The target was a helix-turn-helix transcriptional regulator, possibly a single domain of the full protein. The site lay mostly on its helices and adjoining loops, where small and hydrophobic side chains mixed with lysines and glutamates. The binder was a 123-residue nanobody, numbered sequentially like the target rather than by an antibody scheme. All structures and binding effects were computed estimates, untested by experiment.

Target sequence: MKNPIPERLKQARKKAKLSQKSLGESIGMDASSASPRMNQYEKGKHAPDVQTLKLIADELGVPLNYFFCEDESSAELACMIYEMTESERRNLLQH

Starting nanobody: QVQLVETGGGLVQAGGSLRLSCVASGGTLSDYNMGWFRQAPGKERDFVAGISKSGSITYYQDSVKGRFTISRDNAKNTVYLQMNSLKPEDTAVYYCKATRLLFALWENSPRVWGRGTLVTVSS

Predicted structure:
Amino acid sequence: MKNPIPERLKQARKKAKLSQKSLGESIGMDASSASPRMNQYEKGKHAPDVQTLKLIADELGVPLNYFFCEDESSAELACMIYEMTESERRNLLQH
Amino acid sequence: QVQLVETGGGLVQAGGSLRLSCVASGGTLSDYNMGWFRQAPGKERDFVAGISKSGSITYYQDSVKGRFTISRDNAKNTVYLQMNSLKPEDTAVYYCKATRLLFALWENSPRVWGRGTLVTVSS
């Protein structure tokens, strides 16, 4: 069973057109460590803790659960739901 | 539901400058990434510029890089587009857009937009 976090991070970062360095710096990493730390996350060599994933999710504008979606359709649905207004989500739940 | 109103359009000579404003009501802009699109007659809306909700990340279409600057003032619930060195090909209706997904800023997706503000650049 494959850990989805490395690939989801890479996909979201690339879709946001950010380098590993830029993303790491935007969430508060030192300039000297931003690129290697982000690279270790994307290679699966080091797992980010939940607080670090939350910072990444907030900066990339993706929902936190996106990082745990094992298949592409679940990841896409998570993003679609996230973009909805509260009214839209409530309407979906009632039907 | 956040509502967006664009202002600051008008007629300007080529080489001139304009500043567009997008004011939000019914919500807080600090929760949103913000973008500007433009639509020339007979064309689809095209991405112009975007800014992340934190303001730390900005994006520009290549044709406006160095001439346009996007900024935000969350205390005023407003995003701005400073347009310098305007060209006739910049003539369009300019729309602002709010997204929660950062990468949705440059996608031409169906979301609620403002009415737009017309920018006409004369030669």
């Amino acid at each position: 069973m494959k850990n989805p976090i490395p690939e989801r991070l890479k996909q979201a970062r690339k879709k946001a057109k950010l380098s590993q360095k830029s993303l790491g710096e935007s969430i508060g990493m030192d300039a000297s460590s931003a690129s290697p730390r982000m690279n270790q996350y994307e290679k699966g060599k080091h797992a980010p803790d939940v607080q670090t994933l939350k910072l990444i999710a907030d900066e990339l504008g993706v929902p936190l659960n996106y990082f745990f979606c094992e298949d592409e359709s679940s990841a896409e649905l998570a993003c679609m739901i996230y973009e909805m207004t509260e009214s839209e989500r409530r309407n979906l739940l009632q039907h | 539901q956040v509502q967006l109103v664009e202002t600051g359009g008008g007629l300007v000579q080529a080489g001139g400058s304009l500043r567009l404003s997008c004011v939000a009501s019914g919500g807080t802009l600090s929760d949103y990434n913000m973008g500007w699109f433009r639509q020339a007659p007979g064309k689809e809306r095209d991405f112009v510029a975007g800014i992340s909700k934190s303001g730390s990340i900005t994006y520009y279409q290549d044709s406006v890089k160095g001439r346009f600057t996007i900024s935000r003032d969350n205390a005023k619930n407003t995003v701005y587009l400073q347009m310098n060195s305007l060209k006739p090909e910049d003539t369009a209706v300019y729309y602002c857009k709010a997204t929660r997904l950062l990468f949705a800023l440059w996608e031409n997706s169906p979301r609620v937009w403002g009415r737009g503000t017309l920018v006409t650049v004369s030669s």

At the start, the binder's CDR2 lay against target A16, L18, D58 and E59. Its CDR3 stretched from target K15–K17 across L60 and V62 to C79, Y82 and E83. This design was the first running best.

With S56K/F103W/A104Y in place, binding was predicted to be better. In CDR3, F103 had packed only on target K15, whereas the larger tryptophan also reached A12, V62 and C79, a plausible gain in hydrophobic burial. Y104 packed on target E83, where alanine had made no steady contact. In CDR2, position 56 traded a hydrogen bond to target E59 for one to the S26 backbone, and binder L102 gained a backbone hydrogen bond with target L60. No edit could be credited alone, and all three entered the running best.

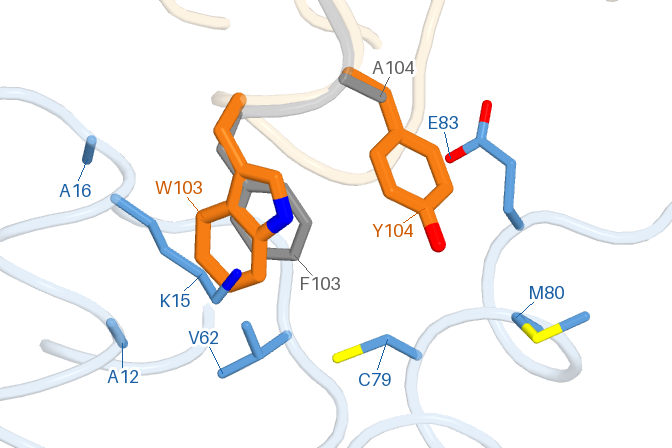
F103W and A104Y near target A12, K15, V62, C79 and E83, with old side chains gray, new ones orange and target residues blue. In every panel, a dashed line is a polar contact in that particular model; some don't hold up in repeat predictions, and the text doesn't count them.

Swapping in S52T/Y59T/R111Y left a far weaker predicted binder. T52 in CDR2 gained a hydrogen bond to target E59, but the short T59 lost the tyrosine's packing on target A16 and its hydrogen bond to that backbone. At the end of CDR3, neutral Y111 still packed on target E83 but could not keep the salt bridge with E88. The losses could not be weighed separately, and the variant was dropped.

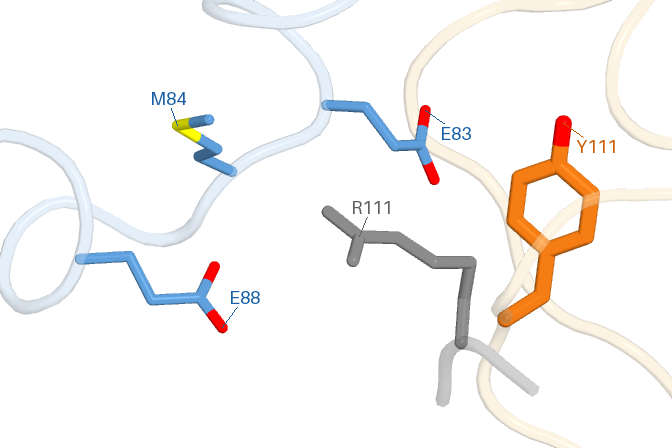
R111Y beside target E83, M84 and E88.

For S52R/R100Q/W106S, the predicted effect was strongly unfavorable. The complex could not be modeled with confidence, so the new contacts were unknown. The edits removed R100's side-chain hydrogen bond to the target Y82 backbone, took away W106's ring from target A16 and K17, and put a long side chain at position 52. Any of these could have contributed, and none was kept.

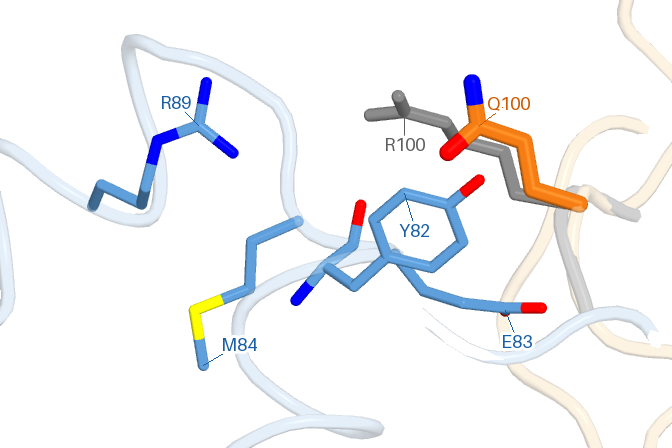
R100Q with target Y82, E83, M84 and R89.

When S54D/Y59F/T99D was examined, predicted binding was greatly diminished. Again no reliable placement emerged. S54 had hydrogen-bonded to target E59 and T99 had grazed target E83, so both aspartates risked repulsion from a glutamate. F59 also lacked the hydroxyl for bonding to the target A16 backbone. These explanations remained inferences, and the running best stood.

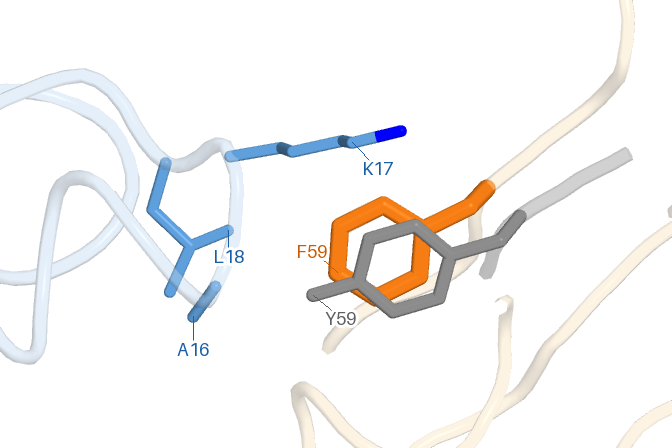
Y59F next to target A16, K17 and L18.

Introducing W106L into CDR3 raised the predicted affinity. Leucine packed on target A16 and K17 just as tryptophan had, and binder L102 gained packing on A16. The smaller side chain may have let the loop settle more closely around that alanine while still covering it. The edit joined the running best.

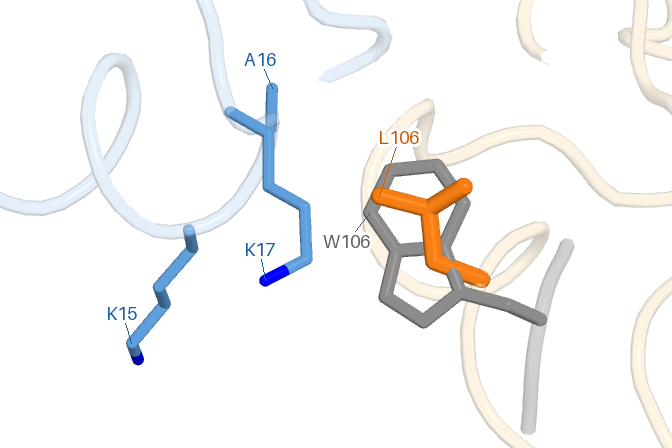
W106L against target K15, A16 and K17.

With Y32F made, binding was expected to be comparable. This CDR1 position had no steady target contact with either ring, so the hydroxyl had no interface bond to lose. Binder Y59 picked up packing on target A16 without evident benefit, and the edit was not retained.

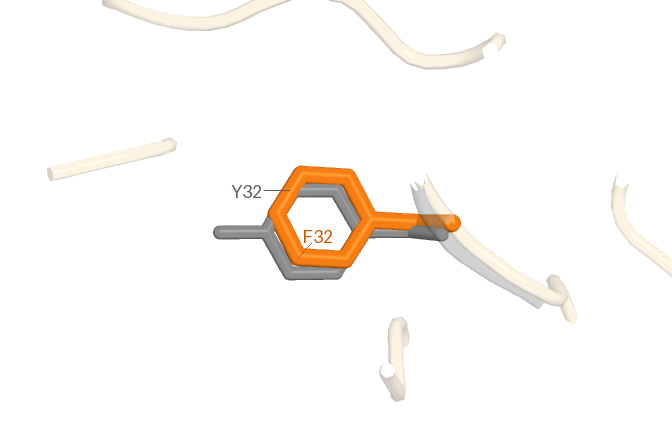
Y32F, with no target residue close enough to be drawn.

Swapping in S52T alone gave a weaker predicted binder. Threonine, like serine, only brushed target E59, and the hydrogen bond seen in the earlier triple variant did not appear. Elsewhere, binder R100 lost packing on target E83, and binder W103 traded target A16 for Y66. The added methyl may have nudged the loops, though the local contacts did not explain the loss. Serine stayed.

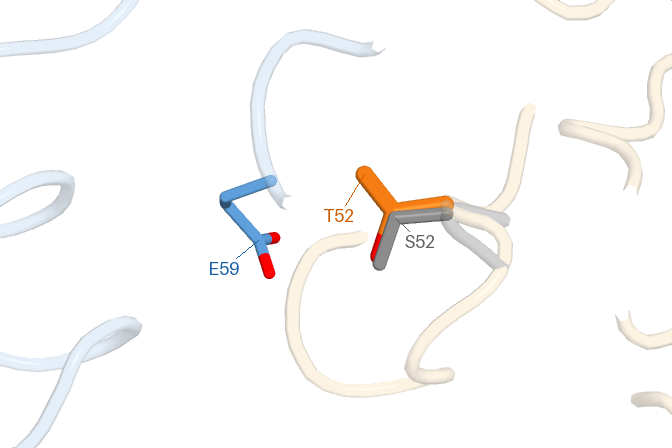
S52T beside target E59.

The computed effect of L102M was unfavorable. Methionine kept the packing and backbone hydrogen bond with target L60, but lost leucine's contact with target A16, as did neighboring binder W103. A branched leucine seemed to fill the space between these two target residues better than a flexible, unbranched chain, and it was retained.

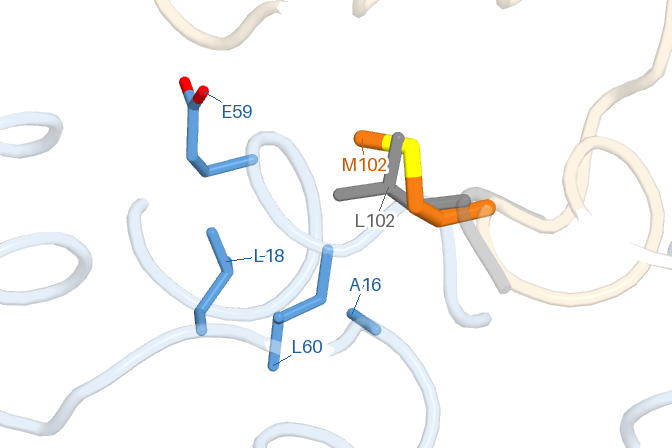
L102M among target A16, L18, E59 and L60.

When L106F was examined, predicted binding was essentially unaffected. Phenylalanine packed on the same target A16 and K17, although binder W103 lost its A16 contact. The position apparently accepted either medium-sized hydrophobic side chain, both being smaller than the original tryptophan. The running best kept leucine.

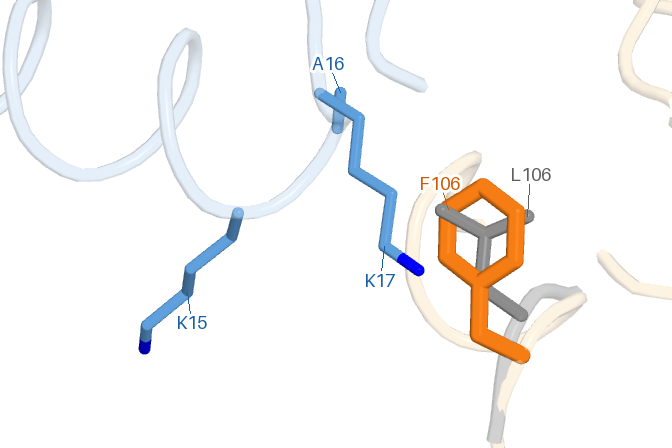
L106F with target K15, A16 and K17.

Introducing L102F sharply lowered the predicted affinity. The ring still packed on target A16 and L60, but the backbone hydrogen bond moved from L60 to G61. Binder L101 lost packing on target E83, and binder W103 shifted from target A16 to Y66. The bulkier residue probably displaced the loop, and the edit was discarded.

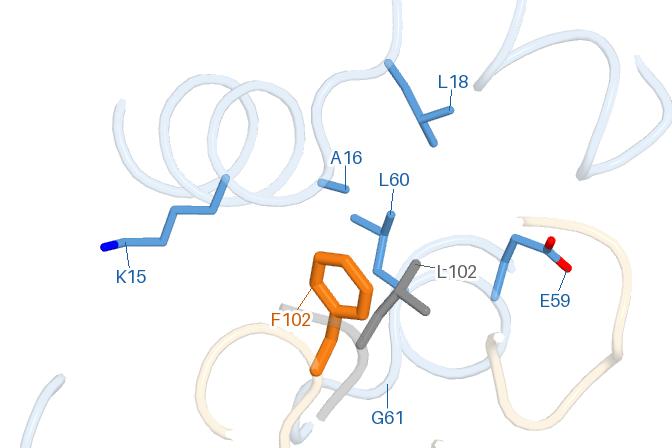
L102F near target A16, L18, L60 and G61.

With L101V in CDR3, binding was predicted to be better. Leucine had packed on target G61, V62, C79, Y82 and E83, whereas valine kept only C79 and the backbone hydrogen bond to E83. Its neighbors gained, however: binder W103 reached target Y66, and binder Y104 packed on target C79 and hydrogen-bonded to the M80 backbone. Shortening one side chain seemed to let the two aromatics seat more fully. This variant became the running best.

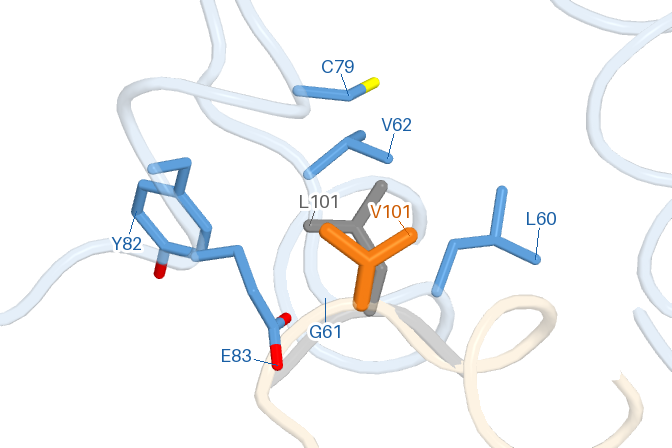
L101V with target G61, V62, C79, Y82 and E83.

Swapping in V101S/L102R/L106R produced a far weaker predicted binder. New polar contacts did form, with S101 bonding to the target G61 backbone and R102 making a salt bridge with target E59. But position 101 lost its packing on target C79, and R106 left target A16 and sat close to the like-charged K17. The polar gains apparently could not pay for that repulsion and the loss of three hydrophobic side chains. None of the edits was kept.

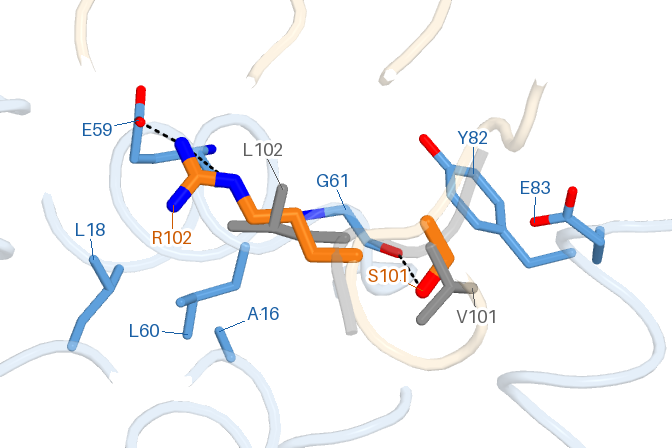
L102R and V101S near target A16, E59, L60, G61 and E83.

For L102V/W103Q/Y104I, the computed effect was strongly unfavorable. V102 preserved leucine's contacts, but Q103 touched only target K15, abandoning A12, A16, V62, Y66 and C79. I104 kept target E83 while losing C79 and the hydrogen bond to M80. Removing the two aromatics was the likeliest cause, though no edit was isolated, and the running best was unchanged.

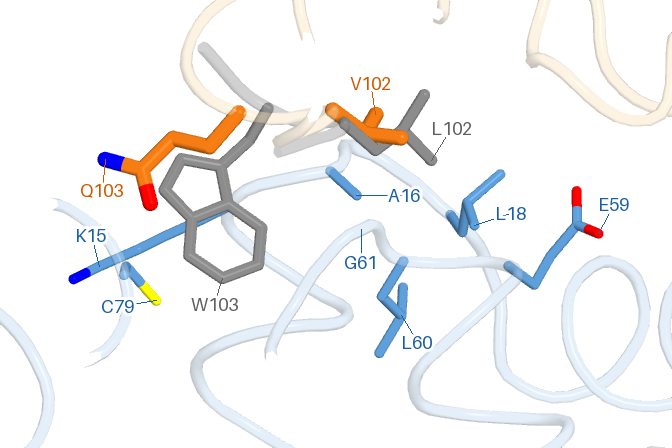
L102V and W103Q with target K15, A16, L60 and C79.

When L106F was examined again, now alongside V101, predicted binding was unaffected. Both side chains packed on target A16 and K17, and nothing shifted elsewhere. The ring reached no additional target residue, consistent with its lack of benefit, so leucine remained.

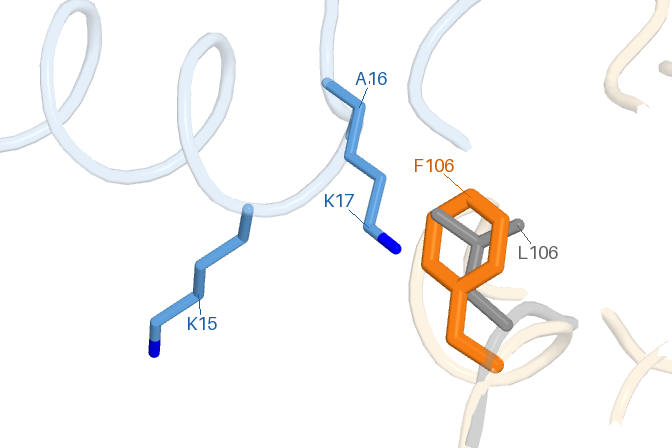
L106F beside target K15, A16 and K17.

Introducing S52V/W103L/Y104V greatly lowered the predicted affinity. V52, like serine, scarcely met target E59. L103 merely grazed target K15, V104 retained only target E83, and the backbone bond of binder L102 slipped from target L60 to G61. Hydrophobic character alone seemed insufficient at 103 and 104 without the reach of the rings, although the edit at 52 could also have contributed. The variant was set aside.

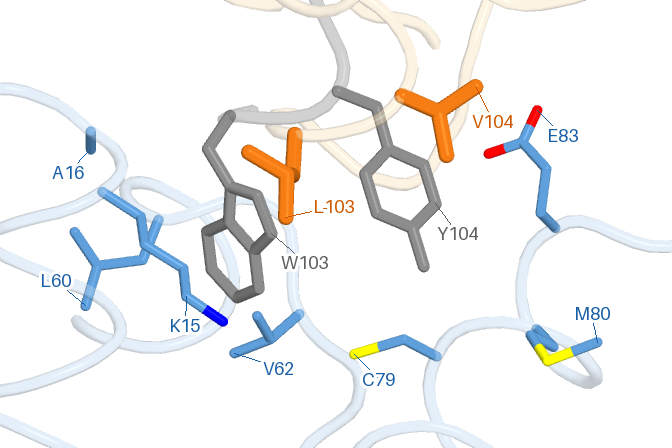
W103L and Y104V near target K15, V62, C79, M80 and E83.

With Y59S made, binding was expected to be poorer. Tyrosine had packed on target A16 and hydrogen-bonded to its backbone, while serine made no steady contact. As with threonine earlier, a hydroxyl on a short side chain evidently could not span the gap. Tyrosine was kept.

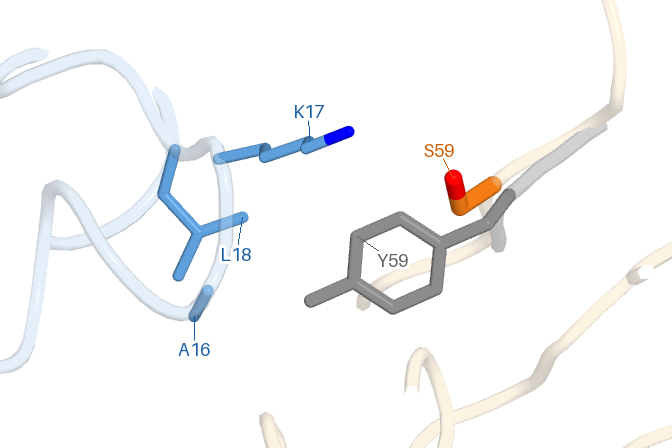
Y59S with target A16, K17 and L18.

Swapping in R111H left an about equally good predicted binder. Histidine gave up the salt bridge with target E88 and packed on target E83 instead. The bridge thus appeared replaceable, which suggested that its loss was not the main reason for the decline with S52T/Y59T/R111Y. Arginine stayed.

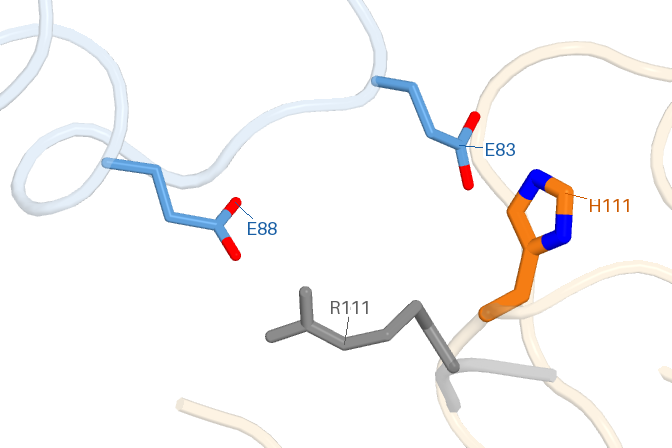
R111H beside target E83 and E88.

The best design overall carried S56K/L101V/F103W/A104Y/W106L. It was predicted to bind far better than the starting nanobody, with a confidently modeled interface.

Final nanobody: QVQLVETGGGLVQAGGSLRLSCVASGGTLSDYNMGWFRQAPGKERDFVAGISKSGKITYYQDSVKGRFTISRDNAKNTVYLQMNSLKPEDTAVYYCKATRVLWYLLENSPRVWGRGTLVTVSS

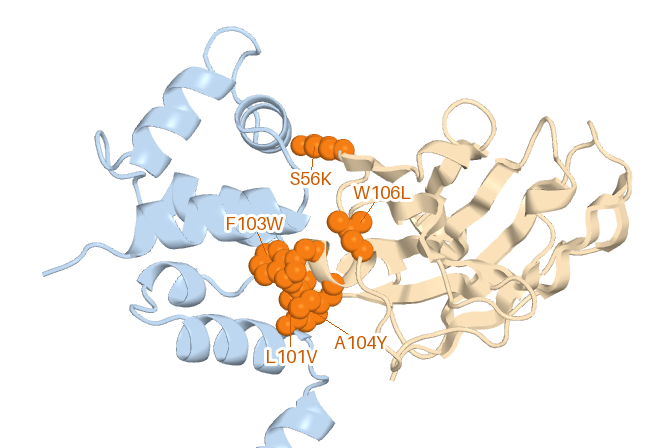
The final complex, with the target pale blue, the binder pale orange and side chains that differ from the start as orange spheres.

The predictions favored a closely fitted hydrophobic CDR3. Binder W103 covered target A12, K15, A16, V62, Y66 and C79, while binder Y104 packed on target C79 and E83 and bonded to the M80 backbone. Large aromatics were preferred at both positions, although they were only ever changed together. Around them, moderate size did best: valine at 101, leucine at 102 with its backbone paired to target L60, and leucine or phenylalanine at 106 over target A16 and K17.

In CDR2, the predictions favored tyrosine at 59 to reach the target A16 backbone, and serine at 52. Binder S54 at target E59, K56 at target S26 and R100 at target Y82 and E83 supplied further hydrogen bonds, but their separate worth was not established. Binder positions 32 and 111 tolerated phenylalanine and histidine, respectively.

The models argued against extra bulk at 101 and 106, methionine or phenylalanine at 102, and short side chains at 59. On the weaker evidence of combined edits, they also disfavored shrinking the two CDR3 aromatics, making the loop's hydrophobic residues polar, and placing like charges beside target K17, E59 or E83.